Client: The target is an HMG box domain-containing protein from Chlorella ohadii.

Target sequence: MRLPAEKEAAREAAREVQTKWRANMSPAEKEAYREAMNEAQRTYRVNMSPAEKEAMNEARRDKRVNMSPAEKEAYREADRNKKKARTH

Starting nanobody, numbered sequentially: QVQLQESGGGLVQPGGSLRLSCAASGSTSGIYDMGWYRQAPGKQRELVAAIINGSFRRYADSVKGRFTISRDNAKNTVYLQMNSLKPEDTAVYYCTAGAFPDNAMYWGQGTQVTVSS

The predicted pose of the binder on its target:
Amino acid sequence: MRLPAEKEAAREAAREVQTKWRANMSPAEKEAYREAMNEAQRTYRVNMSPAEKEAMNEARRDKRVNMSPAEKEAYREADRNKKKARTH
Amino acid sequence: QVQLQESGGGLVQPGGSLRLSCAASGSTSGIYDMGWYRQAPGKQRELVAAIINGSFRRYADSVKGRFTISRDNAKNTVYLQMNSLKPEDTAVYYCTAGAFPDNAMYWGQGTQVTVSS
């Protein structure tokens, strides 16, 4: 298990790379990407074990409980942006 | 947690071929995309190819027609078939995977590809 700060830094770097990659897609590529992501998400949810579902729910609760005020605001802003950018 | 292990790198002559493999292990049920980036000495890391759910593939312009990405979902393995290799393809190649639920992205340790006479 990696340290929390190292894990978060790796996640942020990875998101930046993905964001730049997605920003350069054509409209047709963005639509195909969205369709592929929706299918992948559906397959993931259908195949989740009860244990995996409980672990995911517990991790989400723990993350929310342990966030600083600044982290909570960054999370809320990122979540709002994902909703607005669903077609990208 | 997802661990990625690349293999298949090495030294090859110009015009030759290599096939890179990347096996994912750990909590792999949430992986939605896999891909390859590369970094040559003194250059920034760049996208080579990506595949999502076996249906969406994207390639860097510099490799189109020469490289093919594929994924075996049953083995949680992604492949990069590299044909007609050129010296400018010399780089460390990194496997990547994006995973639910947190849209986490994972990187392998890298495998060296050297194209030289």

Consultant: All structures and binding effects discussed here are predicted, not measured.

Client: What does I52L+R58H+P101Y do to the nanobody?

Consultant: Predicted affinity decreases. Neither the starting sequence nor this mutant settles into a reliable pose, so contacts cannot explain why.

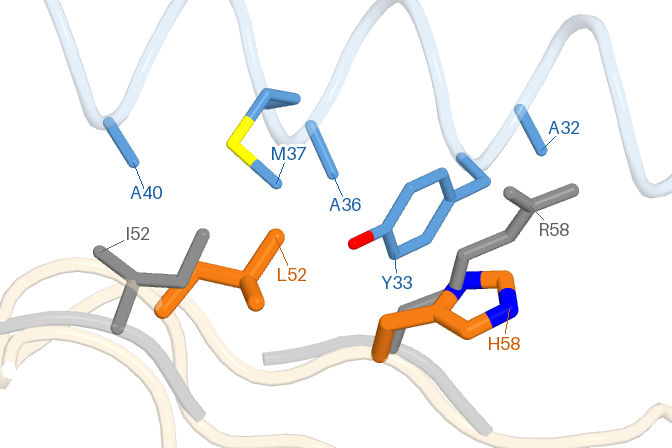
R58H and I52L near target A32, Y33 and M37, with the old binder laid onto the new pose, old side chains gray, new ones orange and target residues blue. These views use one predicted model apiece and draw its polar contacts as dashes; the text goes by what most predictions agree on, which may be fewer bonds.

Client: And I52V+N53S+D102E?

Consultant: The modelled interface is essentially unchanged. These conservative swaps in CDR2 and CDR3 leave the nanobody's placement uncertain, and the parent sequence stays.

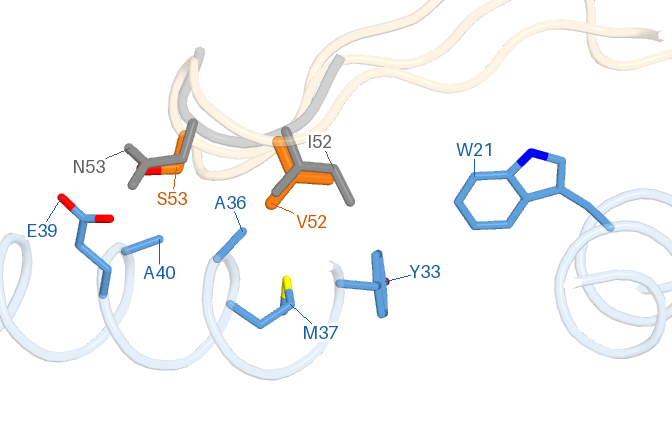
I52V and N53S near target W21, Y33, M37 and A40.

Client: How about S29D+N53D+R58Y?

Consultant: The modelled interface deteriorates. CDR1 and CDR2 become more acidic, but without a trustworthy pose the loss cannot be traced to any contact.

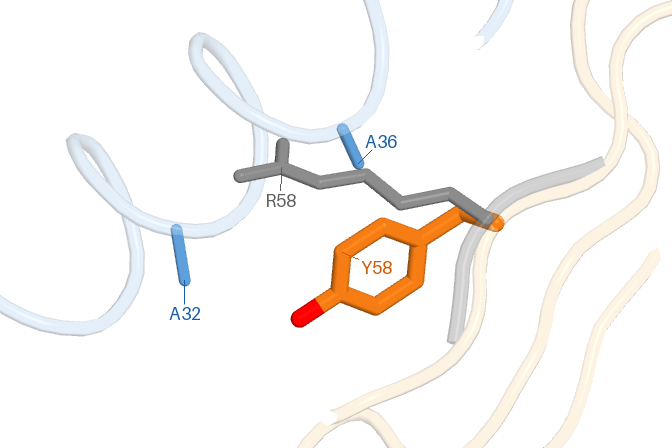
R58Y near target A32 and A36, with the old binder laid onto the new pose.

Client: Y32E on its own?

Consultant: Predicted affinity decreases. The pose remains unresolved, though this single mutation suggests that CDR1 position 32 suits an aromatic ring better than a carboxylate.

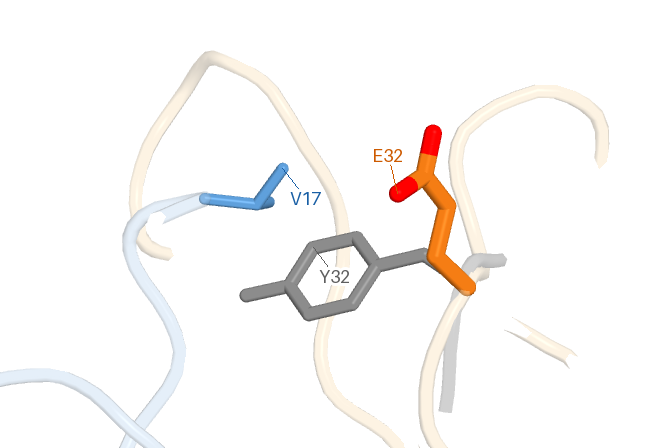
Y32E near target V17, with the old binder laid onto the new pose.

Client: What about G98I?

Consultant: The modelled interface improves, and this becomes the parent sequence. The nanobody now has a defined pose, in which I98 only brushes target Q18. That seems too little to explain the gain; replacing flexible glycine with a branched side chain may also steady CDR3.

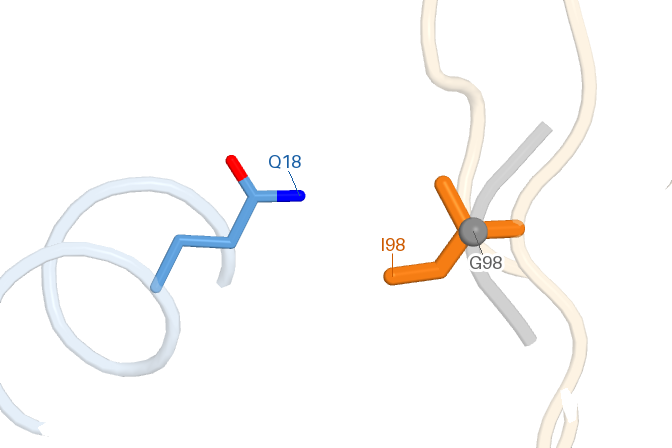
G98I beside target Q18.

Client: Next, G30T+F56Y+F100L?

Consultant: Predicted affinity decreases, and the pose becomes uncertain. In the parent, binder G30 grazes target Y44, F56 in CDR2 rests against target M25, A32 and Y33, and F100 in CDR3 lies on target M37, A40, Q41 and Y44. Both patches are largely nonpolar, so an added hydroxyl or a lost ring could hurt, but the effects are inseparable.

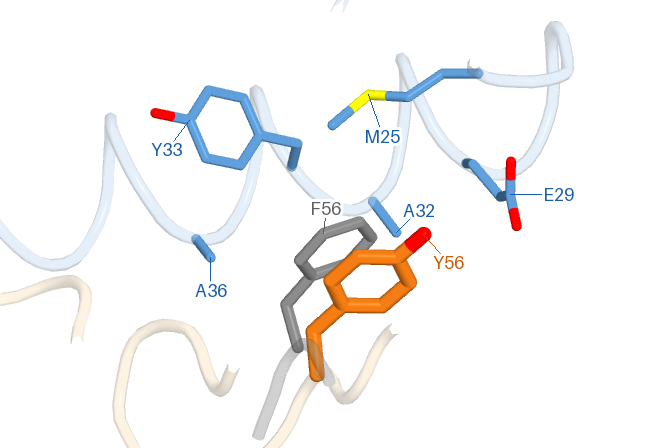
F56Y among target M25, E29, A32 and Y33.

Client: How does S29A+F56L+R58K fare?

Consultant: The modelled interface deteriorates, with no dependable pose. Alanine cannot make binder S29's hydrogen bond to target E52, and leucine lacks F56's flat ring. Lysine keeps the charge of R58, which lies against target W21 and forms a salt bridge with target E29. No single mutation can be blamed.

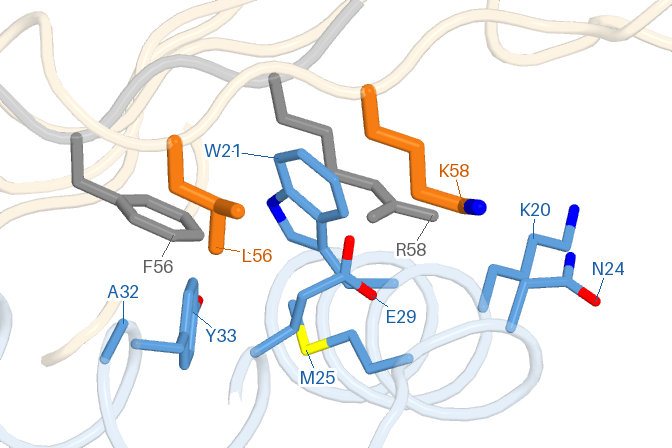
F56L and R58K near target W21, M25, E29 and Y33.

Client: And S29F+N53G+R58K?

Consultant: Predicted affinity holds about level, so the parent stays. Binder K58 keeps the W21 contact and E29 salt bridge. Binder F29 trades the hydrogen bond for packing on target T43 and N47, while G53 gives up target A40 and just reaches A36. The pose shifts: binder Y32 and D33 engage target Y33, while binder I52 and F56 lose some packing. Gains and losses may cancel.

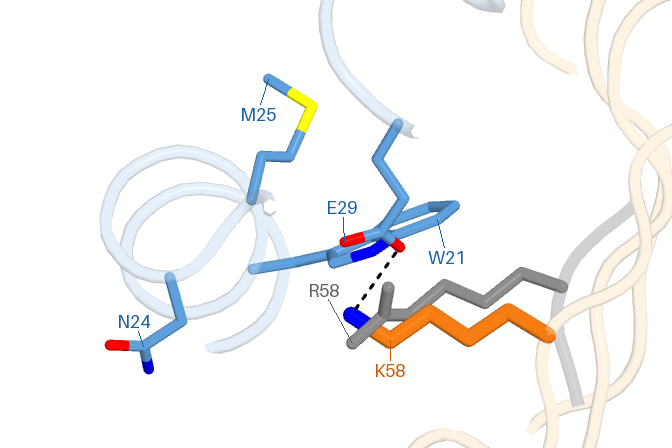
R58K beside target W21, N24, M25 and E29.

Client: What happens with N53D+R58K+P101A?

Consultant: Predicted affinity decreases sharply, and no clear pose survives. In the parent, binder N53 touches target A40, and P101 skims target Y44 and M56. Since K58 is tolerated in the previous mutant, suspicion falls on a negative charge near target E39 or the loss of proline's rigidity, though neither is isolated.

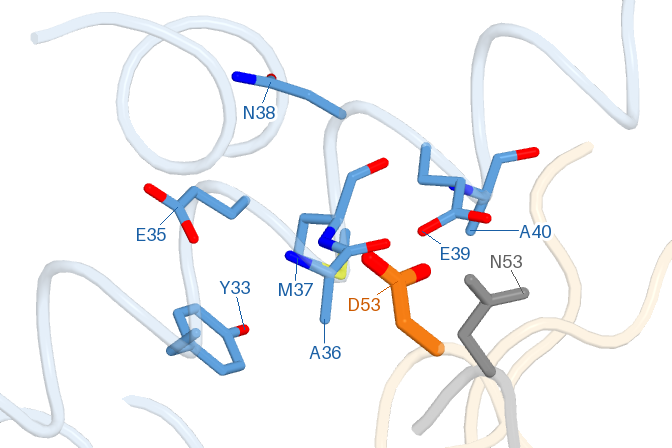
N53D near target E35, E39 and A40, with the mutant laid onto the earlier design's pose.

Client: S29D+G30D+F56W?

Consultant: The modelled interface deteriorates badly, leaving the placement undefined. An aspartate replacing binder S29 might repel target E52, another at 30 removes glycine's flexibility near target Y44, and tryptophan may overfill the F56 site. Any of these could contribute.

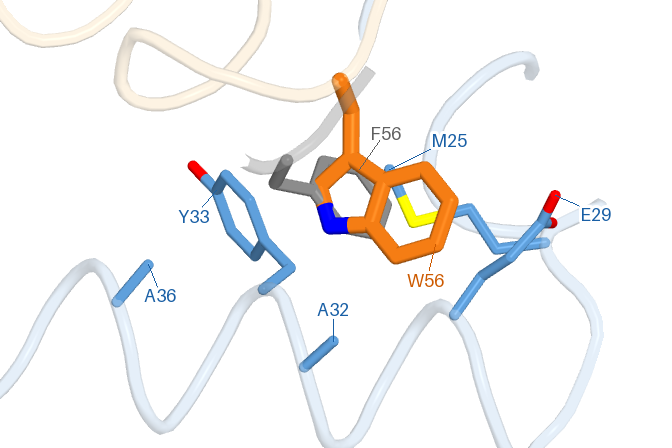
F56W among target M25, E29, A32 and Y33.

Client: What of S29Y+A50L+R58N?

Consultant: Predicted affinity hardly moves, and the parent is kept. Binder Y29 swaps target E52 for packing and a backbone hydrogen bond at target N47. L50, like the alanine it replaces, touches target W21. N58 loses the salt bridge but hydrogen-bonds to target W21 and E29, suggesting that a neutral polar group can serve here. Elsewhere, F56 gains target A36 and F100 loses target M37.

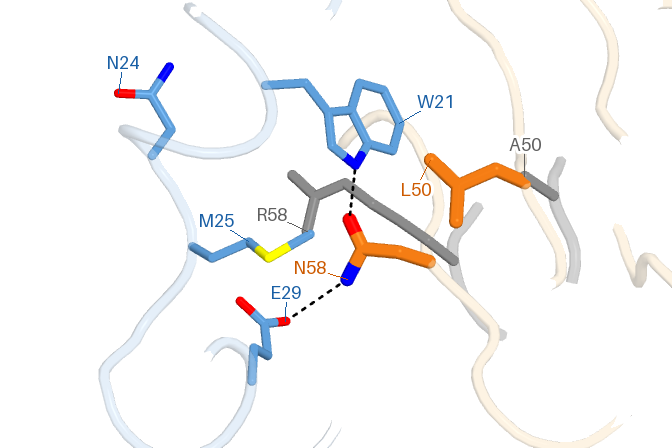
R58N and A50L near target W21, M25 and E29.

Client: And F100I alone?

Consultant: Predicted affinity decreases, and the pose is no longer reliable. This isolates binder F100, whose broad ring probably covers the target's helical surface from M37 to Y44 better than a smaller, branched side chain can.

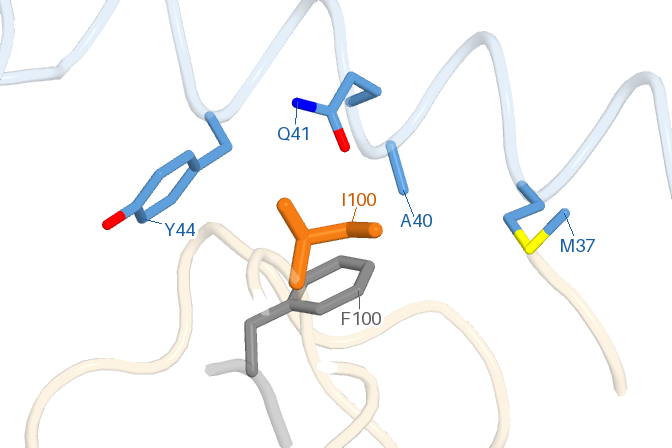
F100I near target M37, A40, Q41 and Y44.

Client: How about Y32W+F56I+I98L?

Consultant: The modelled interface deteriorates, without a settled pose. The mutations enlarge the binder ring touching target M37, remove the ring facing target M25 and Y33, and reshape the side chain beside target Q18. Keeping these positions hydrophobic is apparently not enough, though the responsible change is unclear.

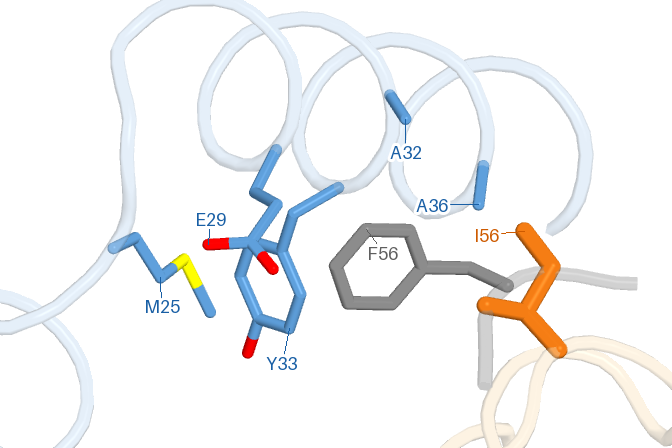
F56I near target M25, A32 and Y33.

Client: Y32R+I52V+D102Y?

Consultant: Predicted affinity decreases, and the placement turns ambiguous. Arginine brings charge to binder Y32's nonpolar contact with target M37. Valine shortens binder I52, which nestles among target W21, Y33, A36 and M37. D102 has no stable contact in this parent, so the first two are plausible, unproven causes.

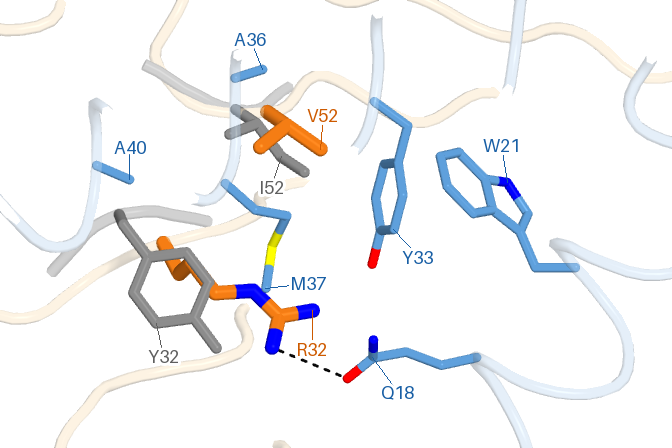
I52V and Y32R near target W21, Y33, A36 and M37.

Client: What does D33F+I52W+A104E do?

Consultant: Predicted affinity increases, making this the parent sequence. Binder D33 only grazes target W21, whereas F33 presses against V17 and W21. Binder W52 gives up target A36 and M37 but keeps W21 and Y33, adding packing and a hydrogen bond at Q18. In CDR3, A104 has no lasting contact, while E104 forms a salt bridge with target R2 and lies against K7 and A10.

Binder L47, I98 and P101 also gain packing, although F100 loses target M37. Aromatic rings seem to suit the W21 surface and an acid the basic N-terminal region, but the credit is shared.

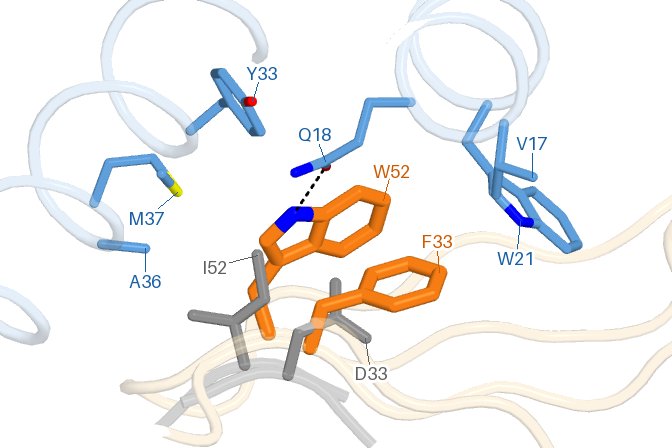
I52W and D33F among target V17, Q18, W21 and Y33.

Client: And T28V+P101N+M105L?

Consultant: The modelled interface improves greatly, and this mutant becomes the parent. Binder position 28 has no persistent contact either way, and N101 touches target Y44 less than proline does. L105 keeps methionine's packing on target A13, A14 and V17 and its backbone hydrogen bonds to R2 and A10. Binder N53 gains target A36 and F100 regains M37, while D102 loses its hydrogen bond and salt bridge to target R11. These contacts do not explain so large a gain; CDR3 may simply sit better.

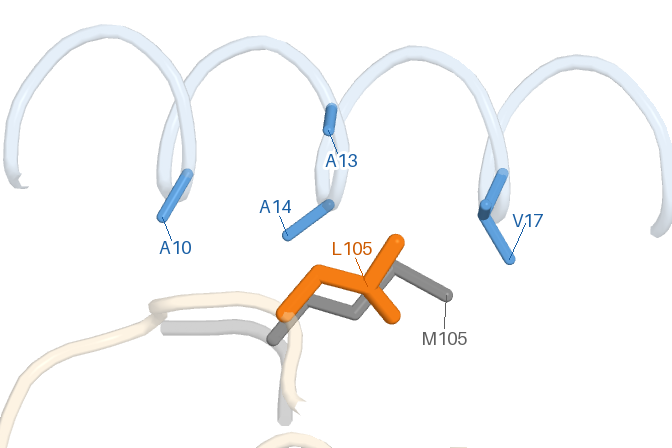
M105L against target A10, A13, A14 and V17.

Client: Which design is best overall?

Consultant: That one, with predicted affinity far above the start. It carries T28V+D33F+I52W+G98I+P101N+A104E+M105L.

Final sequence: QVQLQESGGGLVQPGGSLRLSCAASGSVSGIYFMGWYRQAPGKQRELVAAIWNGSFRRYADSVKGRFTISRDNAKNTVYLQMNSLKPEDTAVYYCTAIAFNDNELYWGQGTQVTVSS

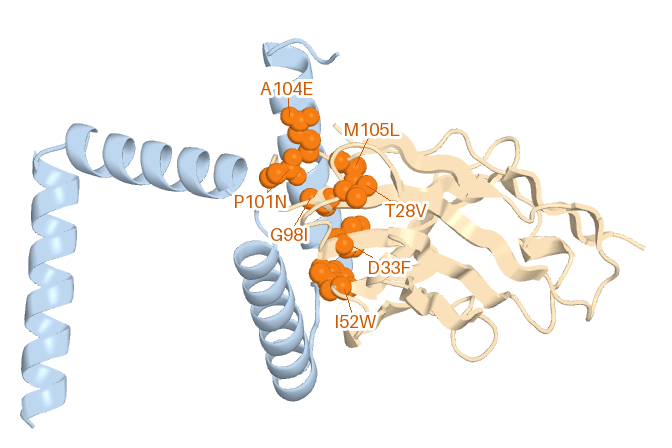
The final complex, with the target pale blue, the binder pale orange and side chains that differ from the start as orange spheres.

Client: What does this target want from a binder?

Consultant: The predictions favor broad nonpolar coverage of its helices. Target V17, Q18 and W21 form the center, met by aromatic side chains at binder positions 33 and 52, with support from A50 and framework Y37 and L47. Isoleucine at 98 and leucine at 105 extend that coverage around target A14. Binder Y32 covers target M37, F56 the patch around target M25 and Y33, and F100 the stretch from target M37 to Y44.

At the edges, the predictions favor an acid at binder 104, pairing with target R2 and R11, and a hydrogen-bond donor at 58 facing target W21 and E29, whether arginine, lysine or asparagine.

They argue against glycine at binder 98, glutamate at 32 and isoleucine at 100, each supported by a single mutation. Replacing F56 or putting aspartate at binder 29 or 53 also looks unfavorable, though that evidence comes only from combined mutations.